Researcher: The target is HPr kinase from Alphaproteobacteria, possibly just one domain: MNEFQANGGSNGSHNGGAGNGADGGDGALRRELQIVNKRGLHARASAKFVMLAETFEADITVSRCGETVGGTSIMGLMMLAAAPGTSIEIAASGPQAQEAMEALSALVADRFGEGE

The starting antibody Fv, with heavy (HC) and light (LC) chains each numbered sequentially, is: VH: EVKLHQSGAELVNPGASVKISCKAPGYTSKNKYIEWVKQRPGHGLEWIGEIDLEDGETNYNEKFKDKATFTADTSSNTAYMQLSSLTSDDSAVYYCAKRPLDYWGQGTTVTVSS VL: DIELTQSPSSMYASLGERVTITCKASQDVSLFLNWFQQKPGKSPKTLIYHLRILQDGVPSRFSGSGSGQDYSLIISSLEFEDMGIYYCLQYEQPPYTFGGGTKLELK

Co-folded model of the target and the binder:
């Protein structure tokens, strides 16, 4: 279900904390990440994402196919239905936005620690 | 600057209870988990559990479930840990820390004596 | 429970030496590993969190690495202030568990 909204990955530029105005100091960081683990953004992967996201003083959102969910909602992340080979956009704002982005990018690239 | 400040040392009798506080001013994150850790010489460091300062949600290490009780005062950003039915095995330094144990309190020494 | 085994349990090193302390986990803990330093009578001080992220105020001579079950704390050039006991912690899954510690002393 990864392509029913073709512009989902680019939707995160619509004021989720990004833009020219101040919205948490240095503005929202945005990054598109490809899902590379075999099971995609399923329950266990979503739980690890949330655990990591919750540790930062940052507001995290995740978008796919025009849907945006909170980065600290396991159920929300699962409902994005991000399968292998699809992409998600992570947006981070707040005092630890850069640290959060780096950690979450590393988790996704590490296949959520699943080996496959 | 994140600083965790714990209540002072306690000298208590066996069978009593003690309540340790951990104040975490200056944090505004949505997920304000406070971790509790026990340190005894010869037994290393042990995770007791955690509490969310925002909604009071708790997670306990099963080993400590019947020993420790966490509460929180959201308005003052203060977490509490009560240790009950104290024995000599409870004599230790107890720390609070911000999740994921990236900032630590100064520690609270609990000494259980007869 | 995930067991963390640190090695060595103690060591001596000279100023300027590269020091490596290892932490072996009983299973893969991914990015969910921290390193702490503790000096006598003091609380632990976090050096590295989330495997590789350097805590504020920690010198760049400290770094973390690892994957799978094998993790390392590296001090690129030992300084006098680096003496103390070093611990690893996993928080990939509860209960969170600590390594047994590595005491680092100046030769």
């Amino acid at each position: 279900m990864n392509e029913f909204q073709a512009n989902g990955g680019s939707n995160g530029s619509h004021n989720g904390g990004a833009g020219n105005g101040a919205d948490g100091g240095d503005g929202a960081l945005r990054r598109e990440l490809q899902i590379v683990n075999k099971r995609g953004l399923h329950a266990r992967a979503s739980a690890k994402f949330v655990m990591l996201a919750e540790t930062f003083e940052a507001d995290i959102t995740v978008s796919r196919c025009g849907e945006t969910v909170g980065g600290t909602s396991i159920m929300g992340l699962m409902m994005l239905a991000a399968a292998p080979g699809t992409s998600i956009e992570i947006a981070a704002s707040g005092p630890q936005a850069q640290e959060a982005m780096e950690a979450l990018s590393a988790l996704v690239a590490d296949r959520f620690g699943e080996g496959e | 600057e994140v600083k965790l400040h714990q209540s002072g040392a306690e000298l208590v009798n066996p069978g009593a209870s003690v309540k340790i506080s951990c104040k975490a001013p200056g944090y505004t994150s949505k997920n304000k988990y406070i971790e509790w850790v026990k340190q005894r010489p010869g037994h290393g460091l042990e995770w007791i559990g955690e509490i969310d300062l925002e909604d009071g949600e708790t997670n306990y290490n099963e080993k400590f479930k019947d020993k420790a009780t966490f509460t929180a005062d959201t308005s003052s950003n203060t977490a509490y840990m009560q240790l009950s039915s104290l024995t000599s095995d409870d004599s230790a330094v107890y720390y609070c820390a911000k999740r994921p144990l990236d900032y630590w309190g100064q520690g609270t020494t609990v000494t259980v004596s007869s | 429970d995930i067991e963390l085994t640190q090695s060595p349990s103690s060591m001596y090193a000279s100023l300027g030496e590269r020091v490596t302390i290892t932490c072996k986990a009983s299973q893969d803990v991914s990015l969910f590993l921290n390193w702490f330093q503790q000096k006598p009578g003091k609380s632990p001080k976090t050096l590295i969190y989330h495997l590789r992220i350097l805590q504020d105020g920690v010198p760049s001579r400290f770094s973390g690495s690892g994957s799978g079950q094998d993790y390392s704390l590296i001090i690129s050039s030992l300084e006098f202030e680096d003496m103390g006991i070093y611990y690893c912690l996993q928080y990939e899954q509860p209960p969170y568990t600590f390594g047994g510690g590595t005491k680092l002393e100046l030769k």

Where does it sit?

Modeller: Mainly on a helical face that includes target K48, M51, L52, E54, T55, A106, L107 and D110. The structures and outcomes here all come from prediction, not experiment.

Researcher: The first mutant is LC L31→V + R52→L + Q93→E. LC L31, in CDR-L1, rests on target A106 and L107, while the other two have no stable contact.

Modeller: Predicted binding is stronger, making this the running best. LC V31 keeps both neighbours and adds target L52, LC E93 grazes target R44, and LC I53 meets target E99. Valine may suit that hydrophobic patch, but no mutation can be credited alone.

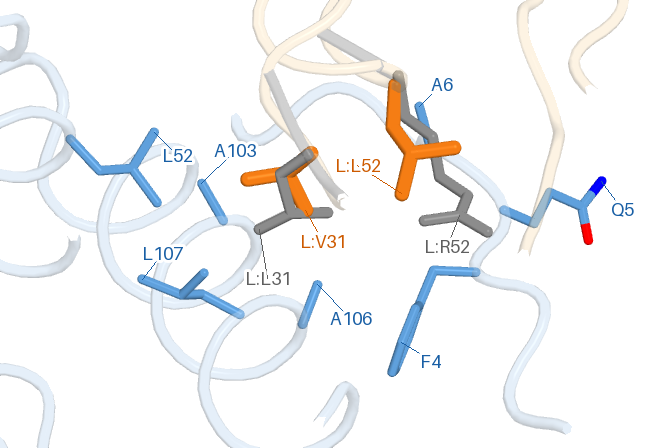
LC L31→V + R52→L near target F4, A6, L52, A106 and L107, with old side chains gray, new ones orange and target residues blue. In every panel, a dashed line is a polar contact in that particular model; the text goes by what most predictions agree on, which may be fewer bonds.

Researcher: What about LC S30→T + V31→I + L52→V? LC S30 hydrogen-bonds to target D110, LC V31 sits on that hydrophobic patch, and LC L52 lacks a regular partner.

Modeller: Predicted affinity is far lower, and the complex cannot be placed reliably. Two adjacent enlargements may crowd CDR-L1, though no contacts can confirm that.

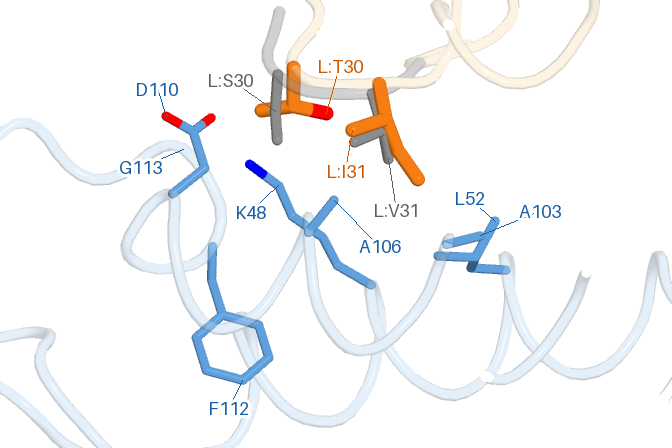
LC S30→T + V31→I near target L52, A106 and D110.

Researcher: And HC P100→R + LC S30→G + LC E93→A? The old residues touch target T55, D110 and, lightly, R44, respectively.

Modeller: It is predicted to bind much worse, again without a trustworthy structure. A rigid ring, a hydroxyl and a negative charge vanish together, so the cause is unresolved.

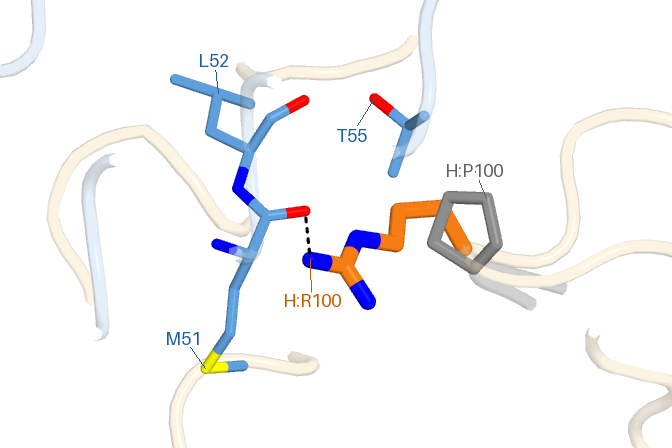
HC P100→R near target M51, L52 and T55.

Researcher: Next is HC P100→Q + LC L52→Q + LC Y91→F. The CDR-H3 proline lies against target T55, the leucine is unengaged, and the tyrosine brushes target M51.

Modeller: This underperforms in silico. The T55 and M51 contacts persist, and LC Q52 skims target E102 and A106. Losing proline's rigidity could matter, but the contacts offer no clear explanation.

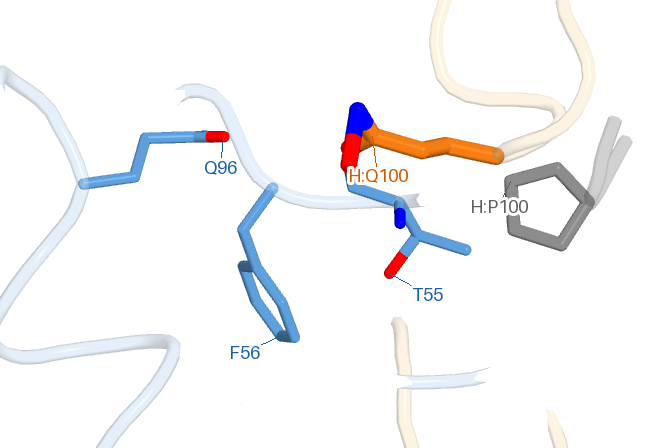
HC P100→Q near target T55, F56 and Q96.

Researcher: What does LC L52→V do alone? That CDR-L2 leucine has no consistent target contact.

Modeller: Predicted binding is weaker. Valine finds no partner either. LC H50 gains target A103, while HC K30 loses a hydrogen bond to the target A58 backbone, suggesting an indirect effect on how the Fv sits.

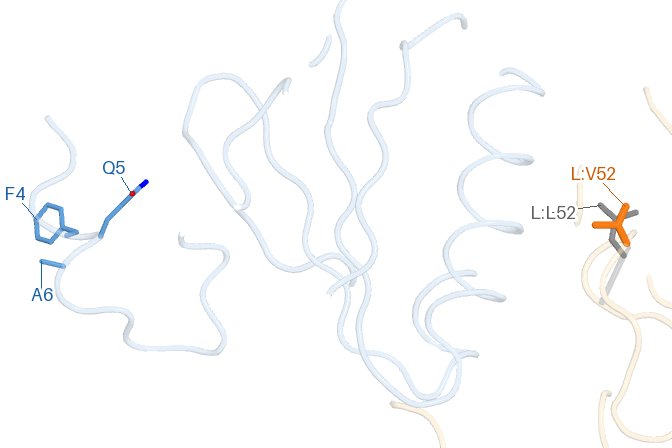
LC L52→V near target F4, Q5 and A6.

Researcher: HC L101→F changes a CDR-H3 residue that also makes no lasting contact.

Modeller: The mutant outperforms in silico and becomes the running best. Phenylalanine stays off the target too, so contacts don't explain the gain. It may support the loop from within.

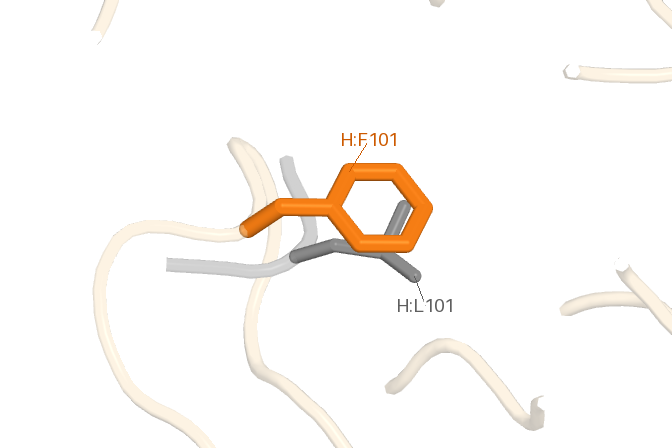
HC L101→F, with no target residue close enough to draw.

Researcher: How about LC F32→G? This CDR-L1 ring nestles among target K48, M51, L52 and L107.

Modeller: Predicted affinity is much lower. Glycine holds none of those contacts, and LC E92 loses a salt bridge to target R44. Removing the ring probably leaves a hydrophobic cavity at the heart of the interface.

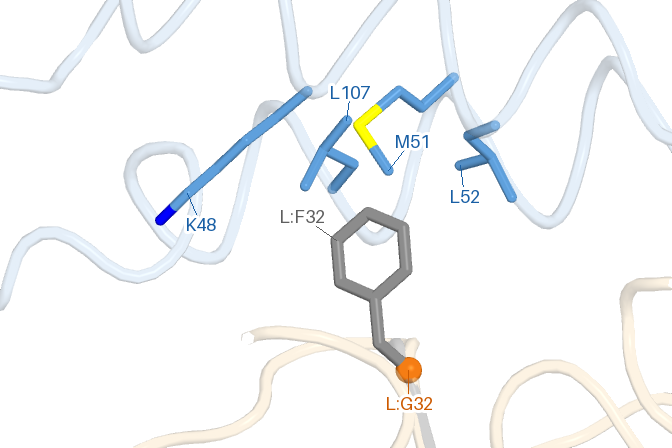
LC F32→G among target K48, M51, L52 and L107.

Researcher: LC E92→D shortens the CDR-L3 acid that pairs with target R44 and K48.

Modeller: It is predicted to bind better and is carried forward. LC D92 gives up R44 but keeps the K48 salt bridge and adds a backbone hydrogen bond with that lysine. The shorter acid may let the loop settle closer.

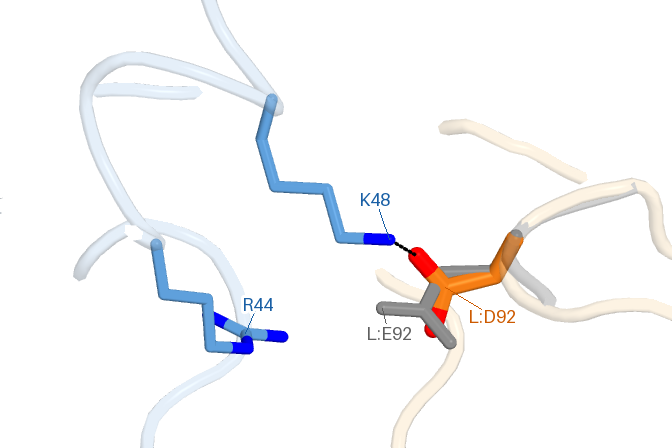
LC E92→D beside target R44 and K48.

Researcher: And LC L51→A, where the CDR-L2 leucine leans on target F4?

Modeller: Predicted affinity is lower. Alanine loses that contact, presumably because a methyl group cannot reach the aromatic ring on the target's N-terminal strand.

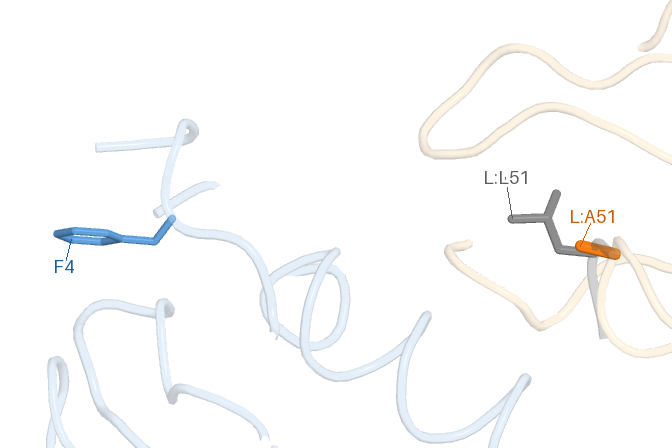
LC L51→A beside target F4.

Researcher: Consider HC P100→V + LC L52→S + LC Y91→W. The proline touches target T55, the leucine now lies against target F4, A6 and E102, and the tyrosine grazes target M51.

Modeller: Predicted binding is far weaker. HC V100 retains T55 and LC W91 presses on M51 and T55, but LC S52 loses the leucine's partners. The Fv shifts, and LC V31 leaves target L107. Tryptophan's bulk, the lost leucine or a looser CDR-H3 could each contribute.

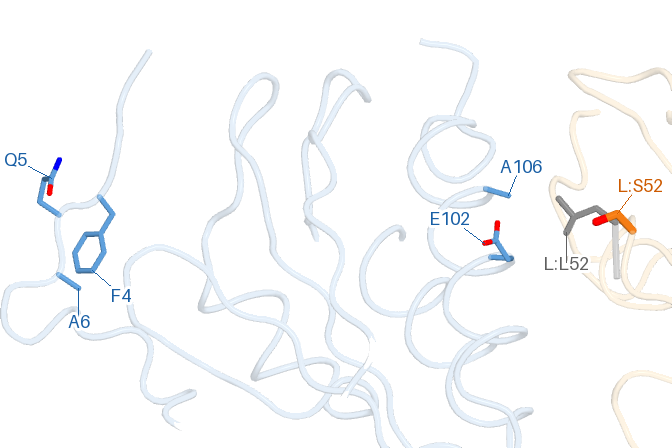
LC L52→S near target F4, A6 and E102.

Researcher: Then HC D55→N + LC L33→F + LC I53→L? Only the isoleucine has a steady contact, with target E99.

Modeller: Predicted affinity is higher, and all three enter the running best. LC L53 spans target F56, E99 and E102. HC S29 gains target T55, and HC K30 meets target E54 through packing and a backbone hydrogen bond. Leucine's shape plausibly fits better, although the other two mutations, still off the target, could act indirectly.

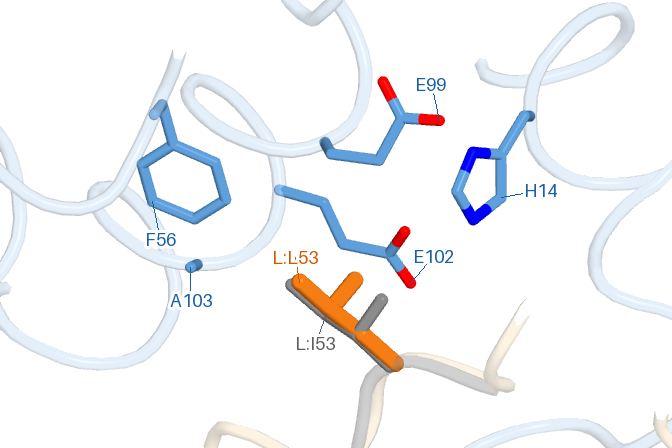
LC I53→L near target F56, E99 and E102.

Researcher: What happens with LC L52→D? The leucine currently rests on target A6.

Modeller: It underperforms badly in silico. Aspartate makes no stable contact, and neighbouring ones go too: LC L51 with target F4, LC L54 with target G8, and the backbone hydrogen bond from LC G64 to A6. A charge beside this nonpolar strand surface, near acidic target E102, may dislodge the strand.

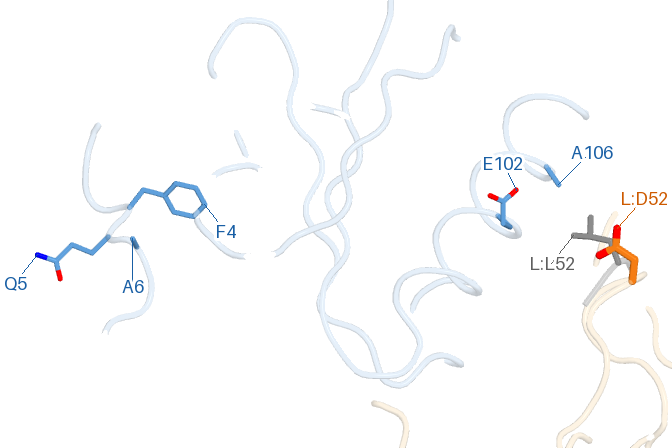
LC L52→D near target F4, A6 and E102.

Researcher: LC S30→F replaces the serine that hydrogen-bonds to target D110.

Modeller: It is predicted to bind far worse. The ring touches target G113 but cannot make that bond. LC V31 loses target L107, and the recent HC S29 contact with T55 and HC K30 backbone bond with E54 disappear. The bulk probably nudges the Fv out of position.

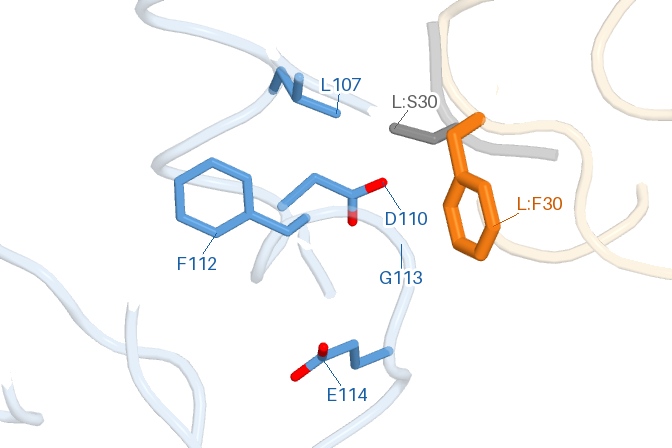
LC S30→F near target L107, D110 and G113.

Researcher: What of HC S29→H + LC D28→T + LC L51→V? The serine touches target T55 and F56, the aspartate sits near like-charged target D110, and the leucine meets target F4.

Modeller: Predicted binding is much weaker. HC H29 adds a hydrogen bond to the T55 backbone, LC T28 touches target G113, and LC E93 pairs with target R44. However, LC V51 misses F4, HC K30 leaves target E54, and LC F32 leaves target L107. These losses apparently outweigh the gains, and losing F4 echoes the alanine mutant.

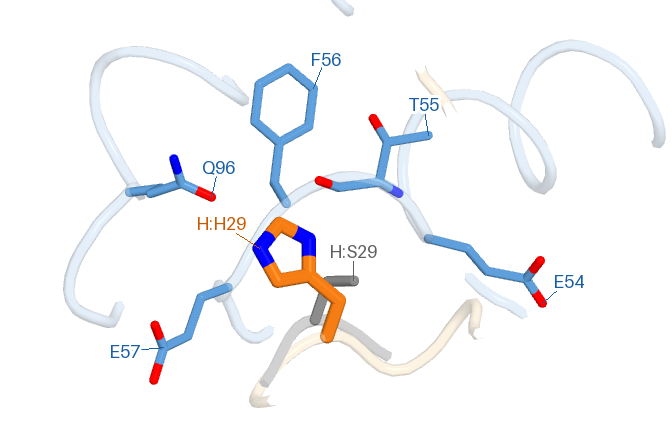
HC S29→H near target E54, T55, F56 and E57.

Researcher: And LC S30→G by itself, removing the hydroxyl that bonds to target D110?

Modeller: Predicted affinity is lower. Glycine only brushes D110. With no bulk added, this suggests the hydrogen bond itself is useful, though extra loop flexibility may also cost something.

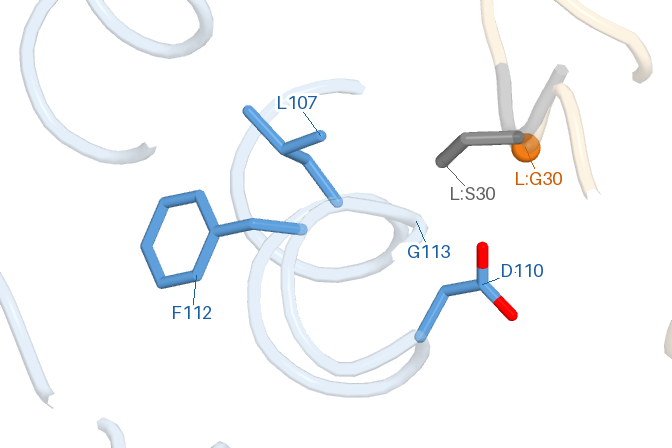
LC S30→G near target L107 and D110.

Researcher: How does LC D28→W + L52→Y + Y96→N fare? The aspartate is near target D110, the leucine is on target A6, and the tyrosine skims target M51.

Modeller: Predicted binding is about level, so the running best stays. LC W28 hydrogen-bonds to D110 and lies against it and target G113 and G115. LC Y52 moves to target A106, LC N96 has no partner, and the strand contacts of LC L51, L54 and G64 are lost. Gains around D110 may offset those losses.

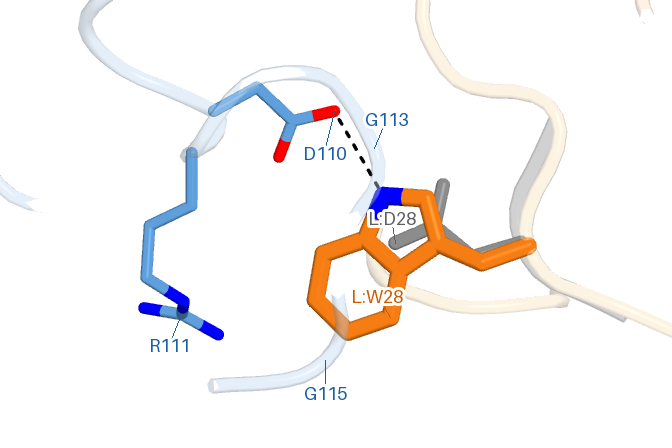
LC D28→W near target D110, G113 and G115.

Researcher: Which design is best overall?

Modeller: The one carrying HC D55→N + L101→F and LC L31→V + L33→F + R52→L + I53→L + E92→D + Q93→E. It is predicted to bind far better than the start, with a confidently modelled interface: VH: EVKLHQSGAELVNPGASVKISCKAPGYTSKNKYIEWVKQRPGHGLEWIGEIDLENGETNYNEKFKDKATFTADTSSNTAYMQLSSLTSDDSAVYYCAKRPFDYWGQGTTVTVSS VL: DIELTQSPSSMYASLGERVTITCKASQDVSVFFNWFQQKPGKSPKTLIYHLLLLQDGVPSRFSGSGSGQDYSLIISSLEFEDMGIYYCLQYDEPPYTFGGGTKLELK

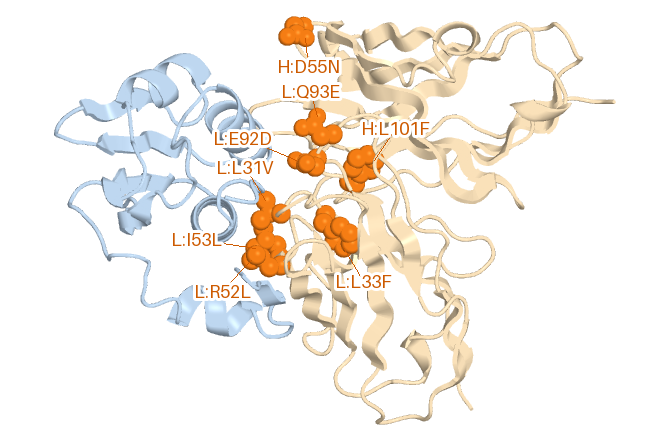
The final complex, with the target pale blue, the binder pale orange and side chains that differ from the start as orange spheres.

Researcher: What does this target want from a binder?

Modeller: The predictions favor a hydrophobic core with polar edges. Aromatic LC F32, beside LC V31, covers the patch around target M51, L52 and L107. Small, hydrogen-bonding LC S30 suits target D110. Target K48 pairs with acids at LC 92 and 93, with aspartate preferred over glutamate at 92.

They also favor leucines at LC 51 and 52 against target F4 and A6, where the N-terminal strand forms backbone hydrogen bonds with LC F62, G64 and G66. LC L53 against target F56 and HC P100 against T55 belong to the best design, though neither is tested alone. LC H50 and CDR-H1 complete the interface around target E54 to D59, and phenylalanine is favored at HC 101 without any direct contact.

The predictions argue against glycine or a bulky ring at LC 30, stripping the ring from LC 32, shortening LC 51, and valine or aspartate at LC 52. New contacts are no guarantee of better predicted binding when established ones are lost.